# A nanobody against Raineyella glutaredoxin, one side chain at a time

How do you grip a surface where grease and charge sit side by side? That was the problem posed by this site on a glutaredoxin from Raineyella. Leucines and alanines lay among glutamates, aspartates and arginines, and covering any patch meant weighing new contacts against the water displaced.

The target sequence was: MLGGMTSSKRLAAPDLAVVTIVESEACHVCAEANTVLADLGGEFPLAVERIDARSREGAALLQELRAAMTPLVLLDGAYVSSGRLSRRRLRRLLRARTREAA

The starting nanobody was: EVQLVESGGGLVQPGGSLTLSCAASGSINSGYPLAWYRQAPGKKRELVAGILPVRRTYYMDSVKGRFTISRDNAKNSVYLQMNSLRAEDTAVYYCTAVEIDLEIDEILRYWGQGTLVTVSS

Computed backbone of the complex, before any changes:
């Protein structure tokens, strides 16, 4: 279902995690975060939504959540980090999410 | 702690409309993502629509153009306007909110008790 925003069709289920990343062009830390997301997508069912930090939506997210740096990362819409994304933290959150669904 | 109470479900004919409401209590504000899920008998629970903190919305494909999610932060409420209802929309509809406690790396997901929507002639 969340793939409907990107034209991908998907049945929504509690075990499918939606990760939103608000990112900038030419941003090394954003590139690192995308690598983390790609790797974790191999371990967990993830849908990744990418938003340009300069877009109206991206700027609004950064302002509302008072994120000082890109990338801003959300899991299921809830704030995870601003700046460097921790693989260890995100994996822990994804595991906790899986247990919640059980 | 957050509590979610859905209302507005009922029996409606195909082609009809309903508005579901979800009132949130506790420490919820505009910063929490909100969503509607539904579960038909014998089927998996599925995401219907969600709304992010900055009112970015997303929908499952089968409801696009027929359903509209919205939020009223002053009332701590989320709504699902359902138009052009079909028999396959029959389900129990659940409101949900998500929070992450970064001190302990835990996800706090809150679910309402659900409201039944029946679309039948």
């Amino acid at each position: 279902m969340l793939g409907g925003m990107t034209s991908s069709k998907r049945l929504a289920a509690p075990d499918l995690a939606v990760v939103t990343i608000v990112e900038s062009e030419a941003c090394h830390v954003c590139a690192e975060a995308n690598t983390v997301l790609a790797d974790l997508g191999g371990e967990f069912p993830l849908a990744v939504e990418r938003i340009d930090a300069r877009s109206r939506e991206g700027a609004a997210l950064l302002q509302e959540l008072r994120a000082a740096m890109t990338p801003l990362v959300l899991l299921d819409g809830a704030y995870v980090s601003s700046g460097r994304l921790s693989r260890r933290r995100l994996r822990r959150l994804l595991r906790a999410r899986t247990r919640e669904a059980a | 702690e957050v509590q979610l109470v859905e209302s507005g479900g009922g029996l409606v004919q195909p082609g009809g409309s309903l508005t579901l409401s979800c009132a949130a209590s506790g420490s919820i504000n505009s910063g929490y993502p909100l969503a509607w899920y539904r579960q038909a008998p014998g089927k998996k629970r599925e995401l219907v629509a969600g709304i992010l903190p900055v009112r970015r919305t997303y929908y499952m494909d089968s409801v696009k153009g027929r359903f509209t999610i919205s939020r009223d932060n002053a009332k701590n409420s989320v709504y699902l306007q359902m138009n052009s209802l079909r028999a396959e929309d029959t389900a129990v509809y659940y409101c949900t909110a998500v929070e992450i406690d970064l001190e302990i790396d835990e996800i706090l997901r809150y679910w309402g008790q659900g409201t039944l929507v029946t679309v039948s002639s």

Every structure and binding change here came from a computer prediction, with nothing measured at the bench. Residues were numbered sequentially along each chain, without an antibody numbering scheme. Each candidate carried one mutation and was compared with its parent, the best design up to that point.

## Around the edges of CDR1 and CDR3

We begin in CDR1 with Gly31 to Asn, after which the nanobody was predicted to bind about as before. Glycine had made no lasting contact, whereas asparagine rested against the target's Leu65. That extra touch brought no evident benefit, so the parent stayed.

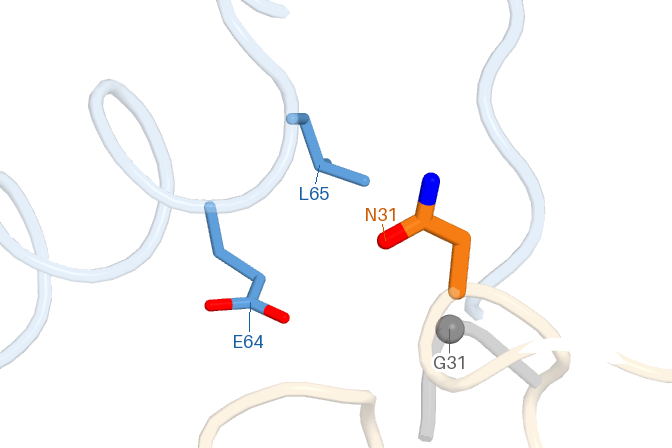
Gly31 to Asn, with the old residue in gray, the new one in orange, and the target's Glu64 and Leu65 in blue. These views use one predicted model apiece and draw its polar contacts as dashes; some don't hold up in repeat predictions, and the text doesn't count them.

The candidate with Glu106 to Arg, in CDR3, showed a loss of predicted affinity. Glutamate had only grazed the target's Leu93, Ala96 and Arg99, and with arginine the complex could not be modelled reliably. A positive charge beside this arginine-rich helix may have been repelled, though there was no dependable structure to confirm it.

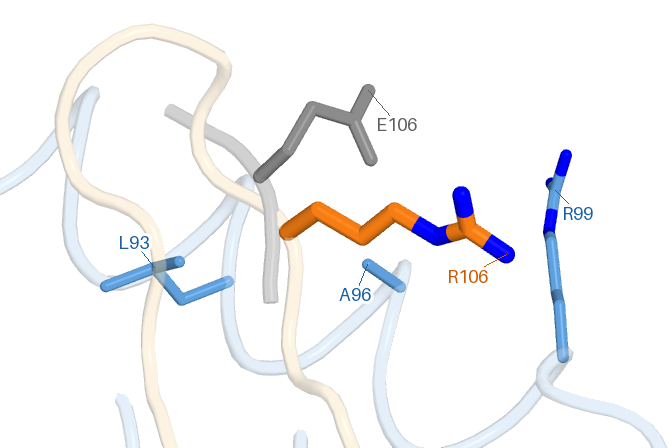
Glu106 to Arg, with target residues Leu93, Ala96 and Arg99.

Modelled binding after Pro33 to Leu, in CDR1, was weaker. Proline had sat against the target's Asp76, Gly77 and Ala78, where a loop runs into a strand. The leucine candidate found no convincing placement, perhaps because that turn left too little room for a longer side chain.

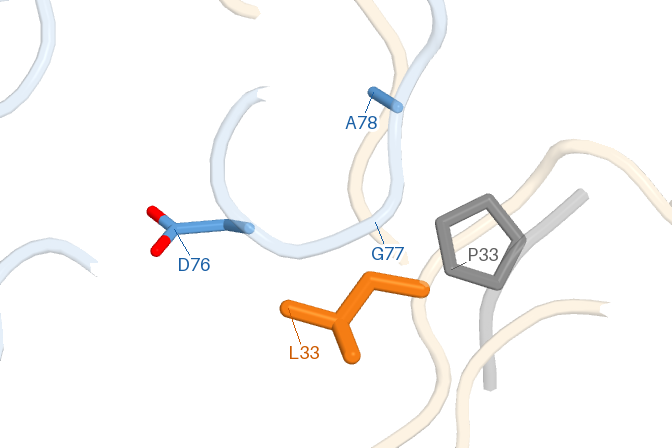
Pro33 to Leu, beside the target's Asp76, Gly77 and Ala78.

## CDR2 and the acidic patch

The predicted effect of Tyr58 to Leu, in CDR2, was neutral. Tyrosine had had no consistent partner, while leucine met the target's Leu11. The nanobody also shifted, bringing its Pro53 against the target's Gly77. The new arrangement was apparently no better than the old, and tyrosine stayed.

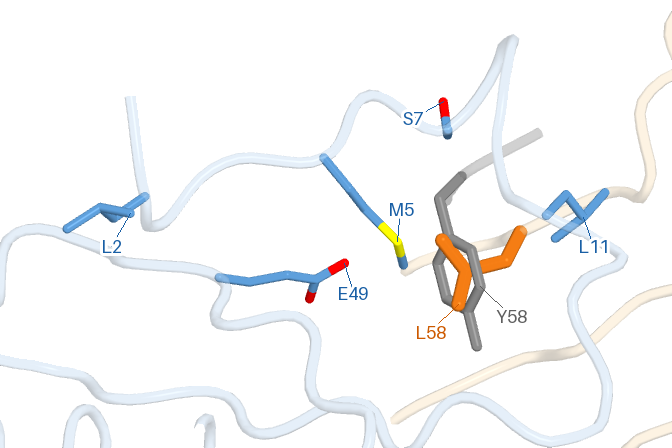
Tyr58 to Leu, with target residues including Met5, Leu11 and Glu49.

With Arg56 to Ile, in the same loop, the nanobody was expected to bind more readily. Arginine had formed salt bridges with the target's Glu49 and Glu57 and leaned on Ile51. Isoleucine gave up both bridges and lay against Glu57 and Leu61 on the target's helix. Why might that help? Exposed salt bridges often barely repay the cost of shedding water, so covering a leucine may have been the better bargain. This candidate became the parent.

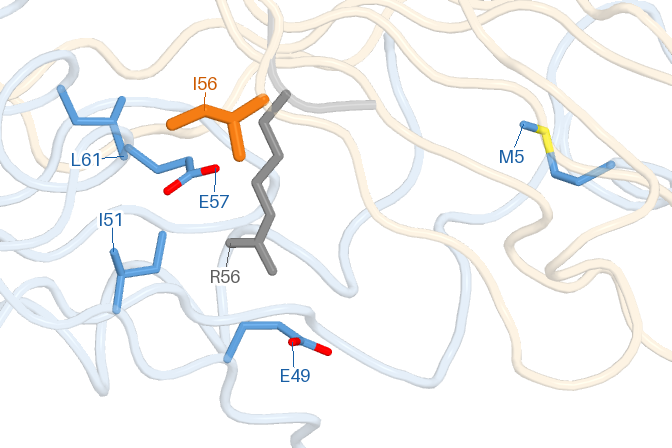
Arg56 to Ile, with the target's Glu49, Ile51, Glu57 and Leu61.

## CDR3 and CDR2 across the helices and strands

Leu108 to Tyr, in CDR3, gave a gain in predicted affinity. Neither side chain held a steady contact with the target in this comparison, so the contacts left the gain unexplained. Tyr108 was carried forward alongside Ile56.

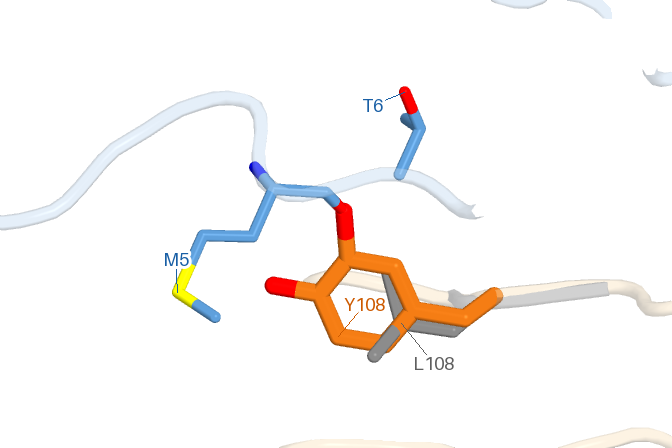
Leu108 to Tyr, shown with the target's Met5 and Thr6.

Computed binding after Ile56 to Tyr, back in CDR2, was about the same. Isoleucine had touched the target's Glu57 and Leu61; tyrosine lay against Ile51 and Glu57 and formed a hydrogen bond to Glu49. Two sizeable, uncharged side chains seemed to serve comparably through different contacts. The parent kept isoleucine.

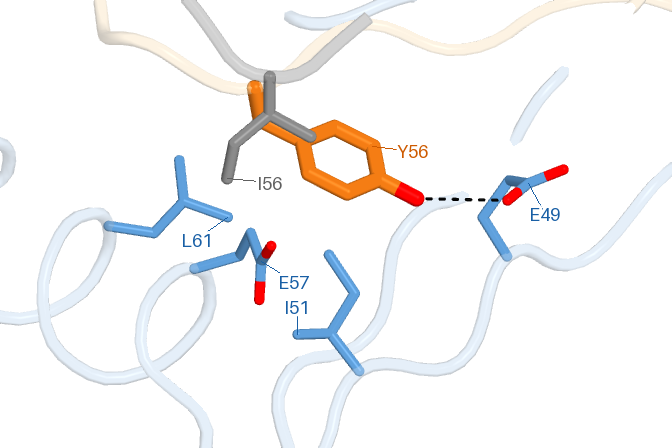
Ile56 to Tyr, among target residues Glu49, Ile51, Glu57 and Leu61.

Judged against the parent, Ile100 to Leu in CDR3 reduced predicted binding. Isoleucine had nestled among the target's Leu75, Ala78 and Leu93, a nonpolar patch between strands and a helix. Leucine kept the last two but lost Leu75. These side chains are isomers, so the position of the branch probably decided the fit.

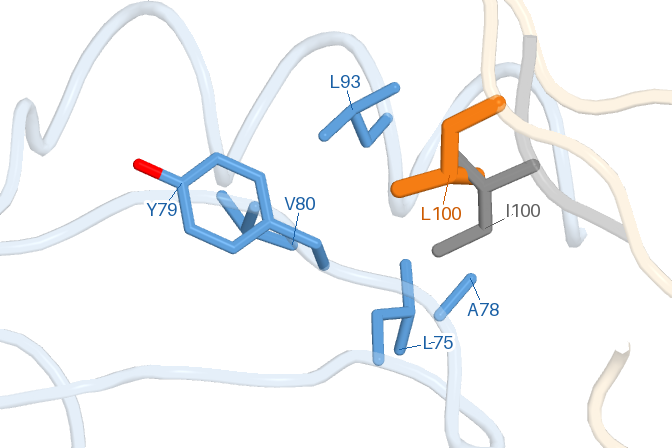
Ile100 to Leu, with the target's Leu75, Ala78, Tyr79, Val80 and Leu93.

Carrying Ile104 to Thr, also in CDR3, the nanobody was predicted to bind far less readily. Neither residue touched the target consistently, but look at the neighbours. The nanobody's Leu102 lost both its packing and its backbone hydrogen bond with the target's Arg89, and its Glu106 lost a salt bridge to the target's Arg99. A new contact between its Asp105 and the target's Leu93 did not compensate. Isoleucine may have supported the loop's shape in a way that the smaller, more polar threonine could not.

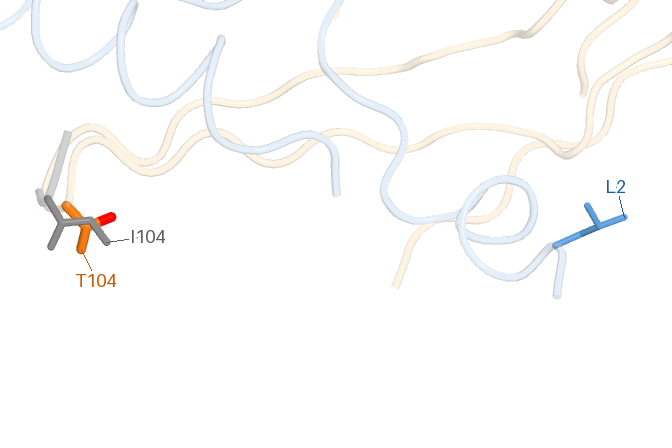
Ile104 to Thr, shown with the target's Leu2.

The candidate with Val54 to Asn, in CDR2, lost predicted affinity. Valine had covered Ala60, Leu61 and Glu64 on the target's helix, while asparagine kept only Glu64. A polar amide was presumably a poor match for the alanine and leucine.

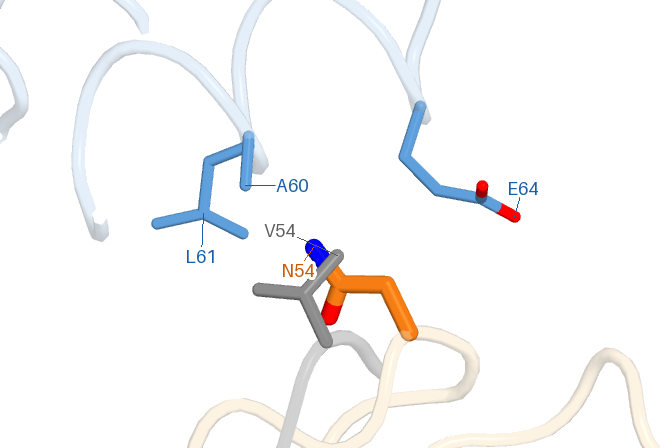
Val54 to Asn, facing the target's Ala60, Leu61 and Glu64.

Modelled binding after Val54 to Asp was weaker too. Again the target's Ala60 and Leu61 were let go and only Glu64 remained. Placing one acid beside another may have hurt, but neutral asparagine had also fallen short, which pointed to lost nonpolar packing as the shared cause.

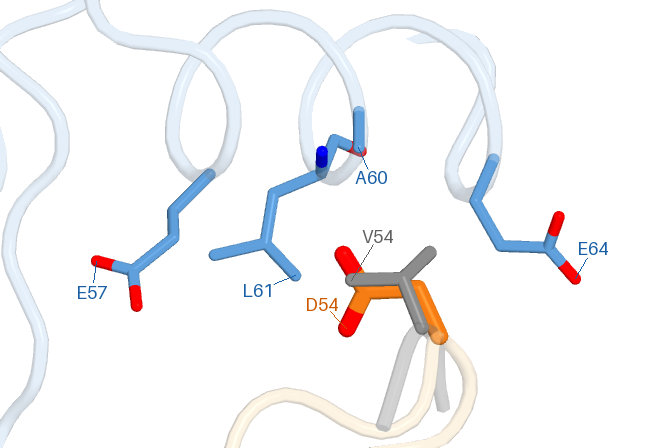
Val54 to Asp, with target residues Glu57, Ala60, Leu61 and Glu64.

The effect of Ile104 to Trp, in CDR3, was neutral for predicted binding. Like isoleucine, tryptophan made no lasting contact with the target. Set beside threonine, it suggested that the loop needed hydrophobic bulk here and was tolerant about its shape. Isoleucine remained.

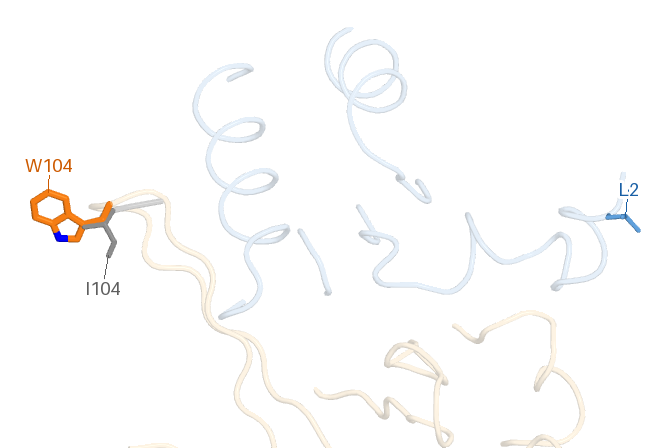
Ile104 to Trp, shown with the target's Leu2.

With Ile56 to Thr, in CDR2, the nanobody was expected to bind less readily. Threonine still touched the target's Leu61, but exchanged Glu57 for Ala60. Since isoleucine and tyrosine had both served, the position seemed to reward a generous uncharged surface, and threonine offered less of one.

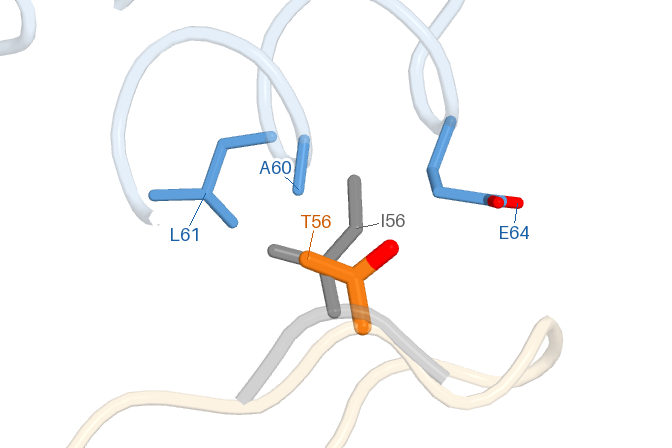
Ile56 to Thr, with the old binder laid onto the new pose beside the target's Ala60, Leu61 and Glu64.

## Around the target's turn at Asp76 and Gly77

Pro33 to Gly, in CDR1, brought a gain in predicted affinity. Where proline had pressed on the target's Asp76, Gly77 and Ala78, glycine merely brushed them. Meanwhile the nanobody's Ser30 gained packing and a hydrogen bond with the target's Glu64, and its Leu52 reached the target's Thr20. Recall that leucine at position 33 had fared worse than proline. Less bulk, or a more flexible backbone, may have let the neighbouring residues settle in. Gly33 joined the parent.

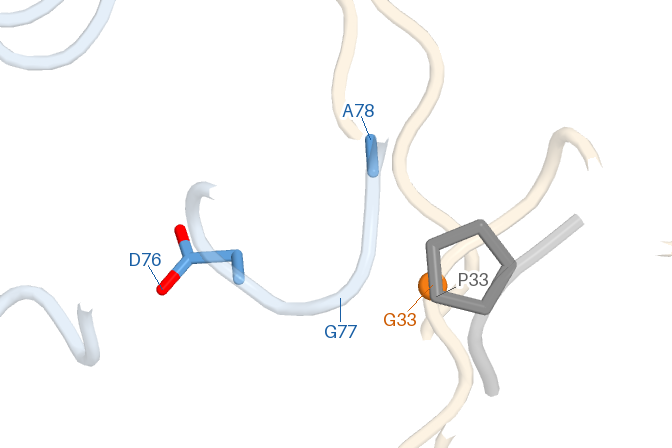
Pro33 to Gly, beside the target's Asp76, Gly77 and Ala78.

Computed binding after Leu52 to Phe, in CDR2, was much weaker. Leucine had rested on the target's Thr20, and the ring reached Leu61, Leu74 and Gly77 as well. But the nanobody's Ser30 lost its hold on the target's Glu64, and its Ile56 came away from the target's Ile51. The ring may have acted as a wedge, collecting contacts for itself while spoiling the wider fit.

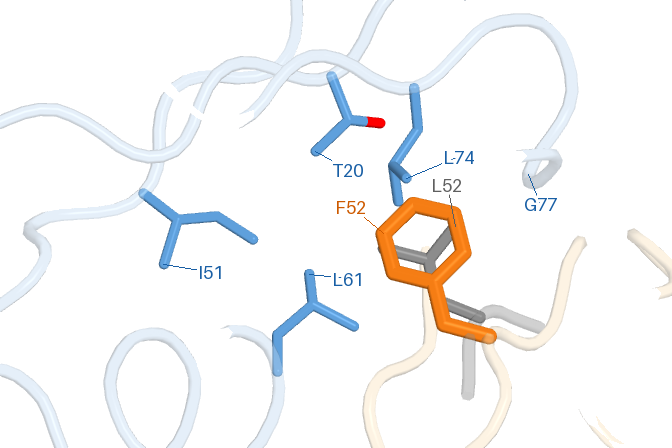
Leu52 to Phe, among target residues Thr20, Ile51, Leu61, Leu74 and Gly77.

Relative to the parent, Arg109 to Phe in CDR3 improved predicted binding. Arginine had touched the target's Pro14 and formed a salt bridge with Asp76, but it had also sat near the positive Arg97. Phenylalanine lay against all three and against the target's Ala13. Relief from repulsion, together with broader packing, probably outweighed losing the bridge and the hydrogen bond from the nanobody's Ser30 to the target's Glu64. Phe109 was kept.

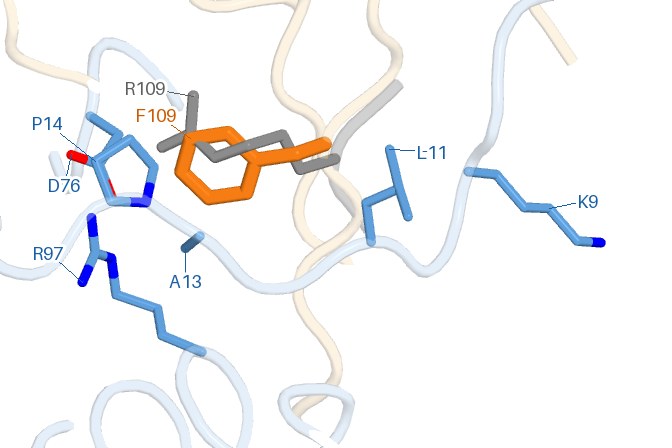
Arg109 to Phe, with target residues including Ala13, Pro14, Asp76 and Arg97.

With Glu99 to Ile, in CDR3, the nanobody was predicted to bind much as before. Both side chains only skimmed the target's Ala78, probably too lightly for their different chemistry to matter. The parent stood.

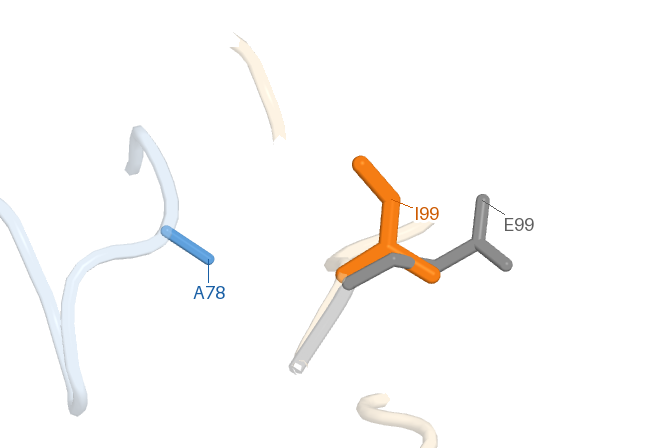
Glu99 to Ile, near the target's Ala78.

## The interface as a whole

The best design combined Pro33 to Gly, Arg56 to Ile, Leu108 to Tyr and Arg109 to Phe. Its predicted binding was far better than that of the start, and its interface was modelled with confidence.

Its sequence was: EVQLVESGGGLVQPGGSLTLSCAASGSINSGYGLAWYRQAPGKKRELVAGILPVRITYYMDSVKGRFTISRDNAKNSVYLQMNSLRAEDTAVYYCTAVEIDLEIDEIYFYWGQGTLVTVSS

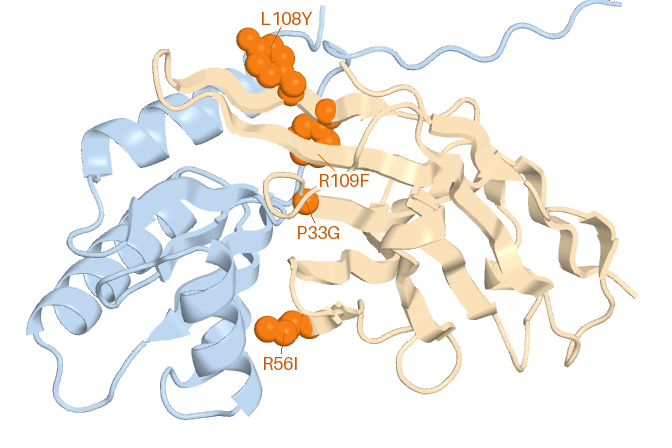
The whole final complex, with the target in pale blue, the nanobody in pale orange, and the side chains that differ from the start as orange spheres.

So what did this target want? In CDR2, the predictions favored nonpolar cover for the target's helix around Leu61, supplied by valine at 54 and a sizeable uncharged residue, isoleucine or tyrosine, at 56. They also favored restraint nearby, with leucine at nanobody position 52 and glycine at 33.

In CDR3, they favored isoleucine at 100 for the target's Leu75, Ala78 and Leu93, phenylalanine at 109 for its Pro14 and Arg97, and a bulky hydrophobic residue at 104, apparently to support the loop. Tyrosine was preferred at 108, and in the final model it touched the target's Arg10. The nanobody's Leu102 and Ile107, never varied, added packing, while its Asp105 and Glu106 paired with arginines on the target's helix.

The predictions argued against polar residues at 54, threonine at 56 or 104, leucine at 100, extra bulk at 33 or 52, and arginine at 106. Overall, they favored well-fitted hydrophobic side chains, even at the price of some salt bridges, with acidic residues kept facing the target's Arg89, Arg92 and Arg99.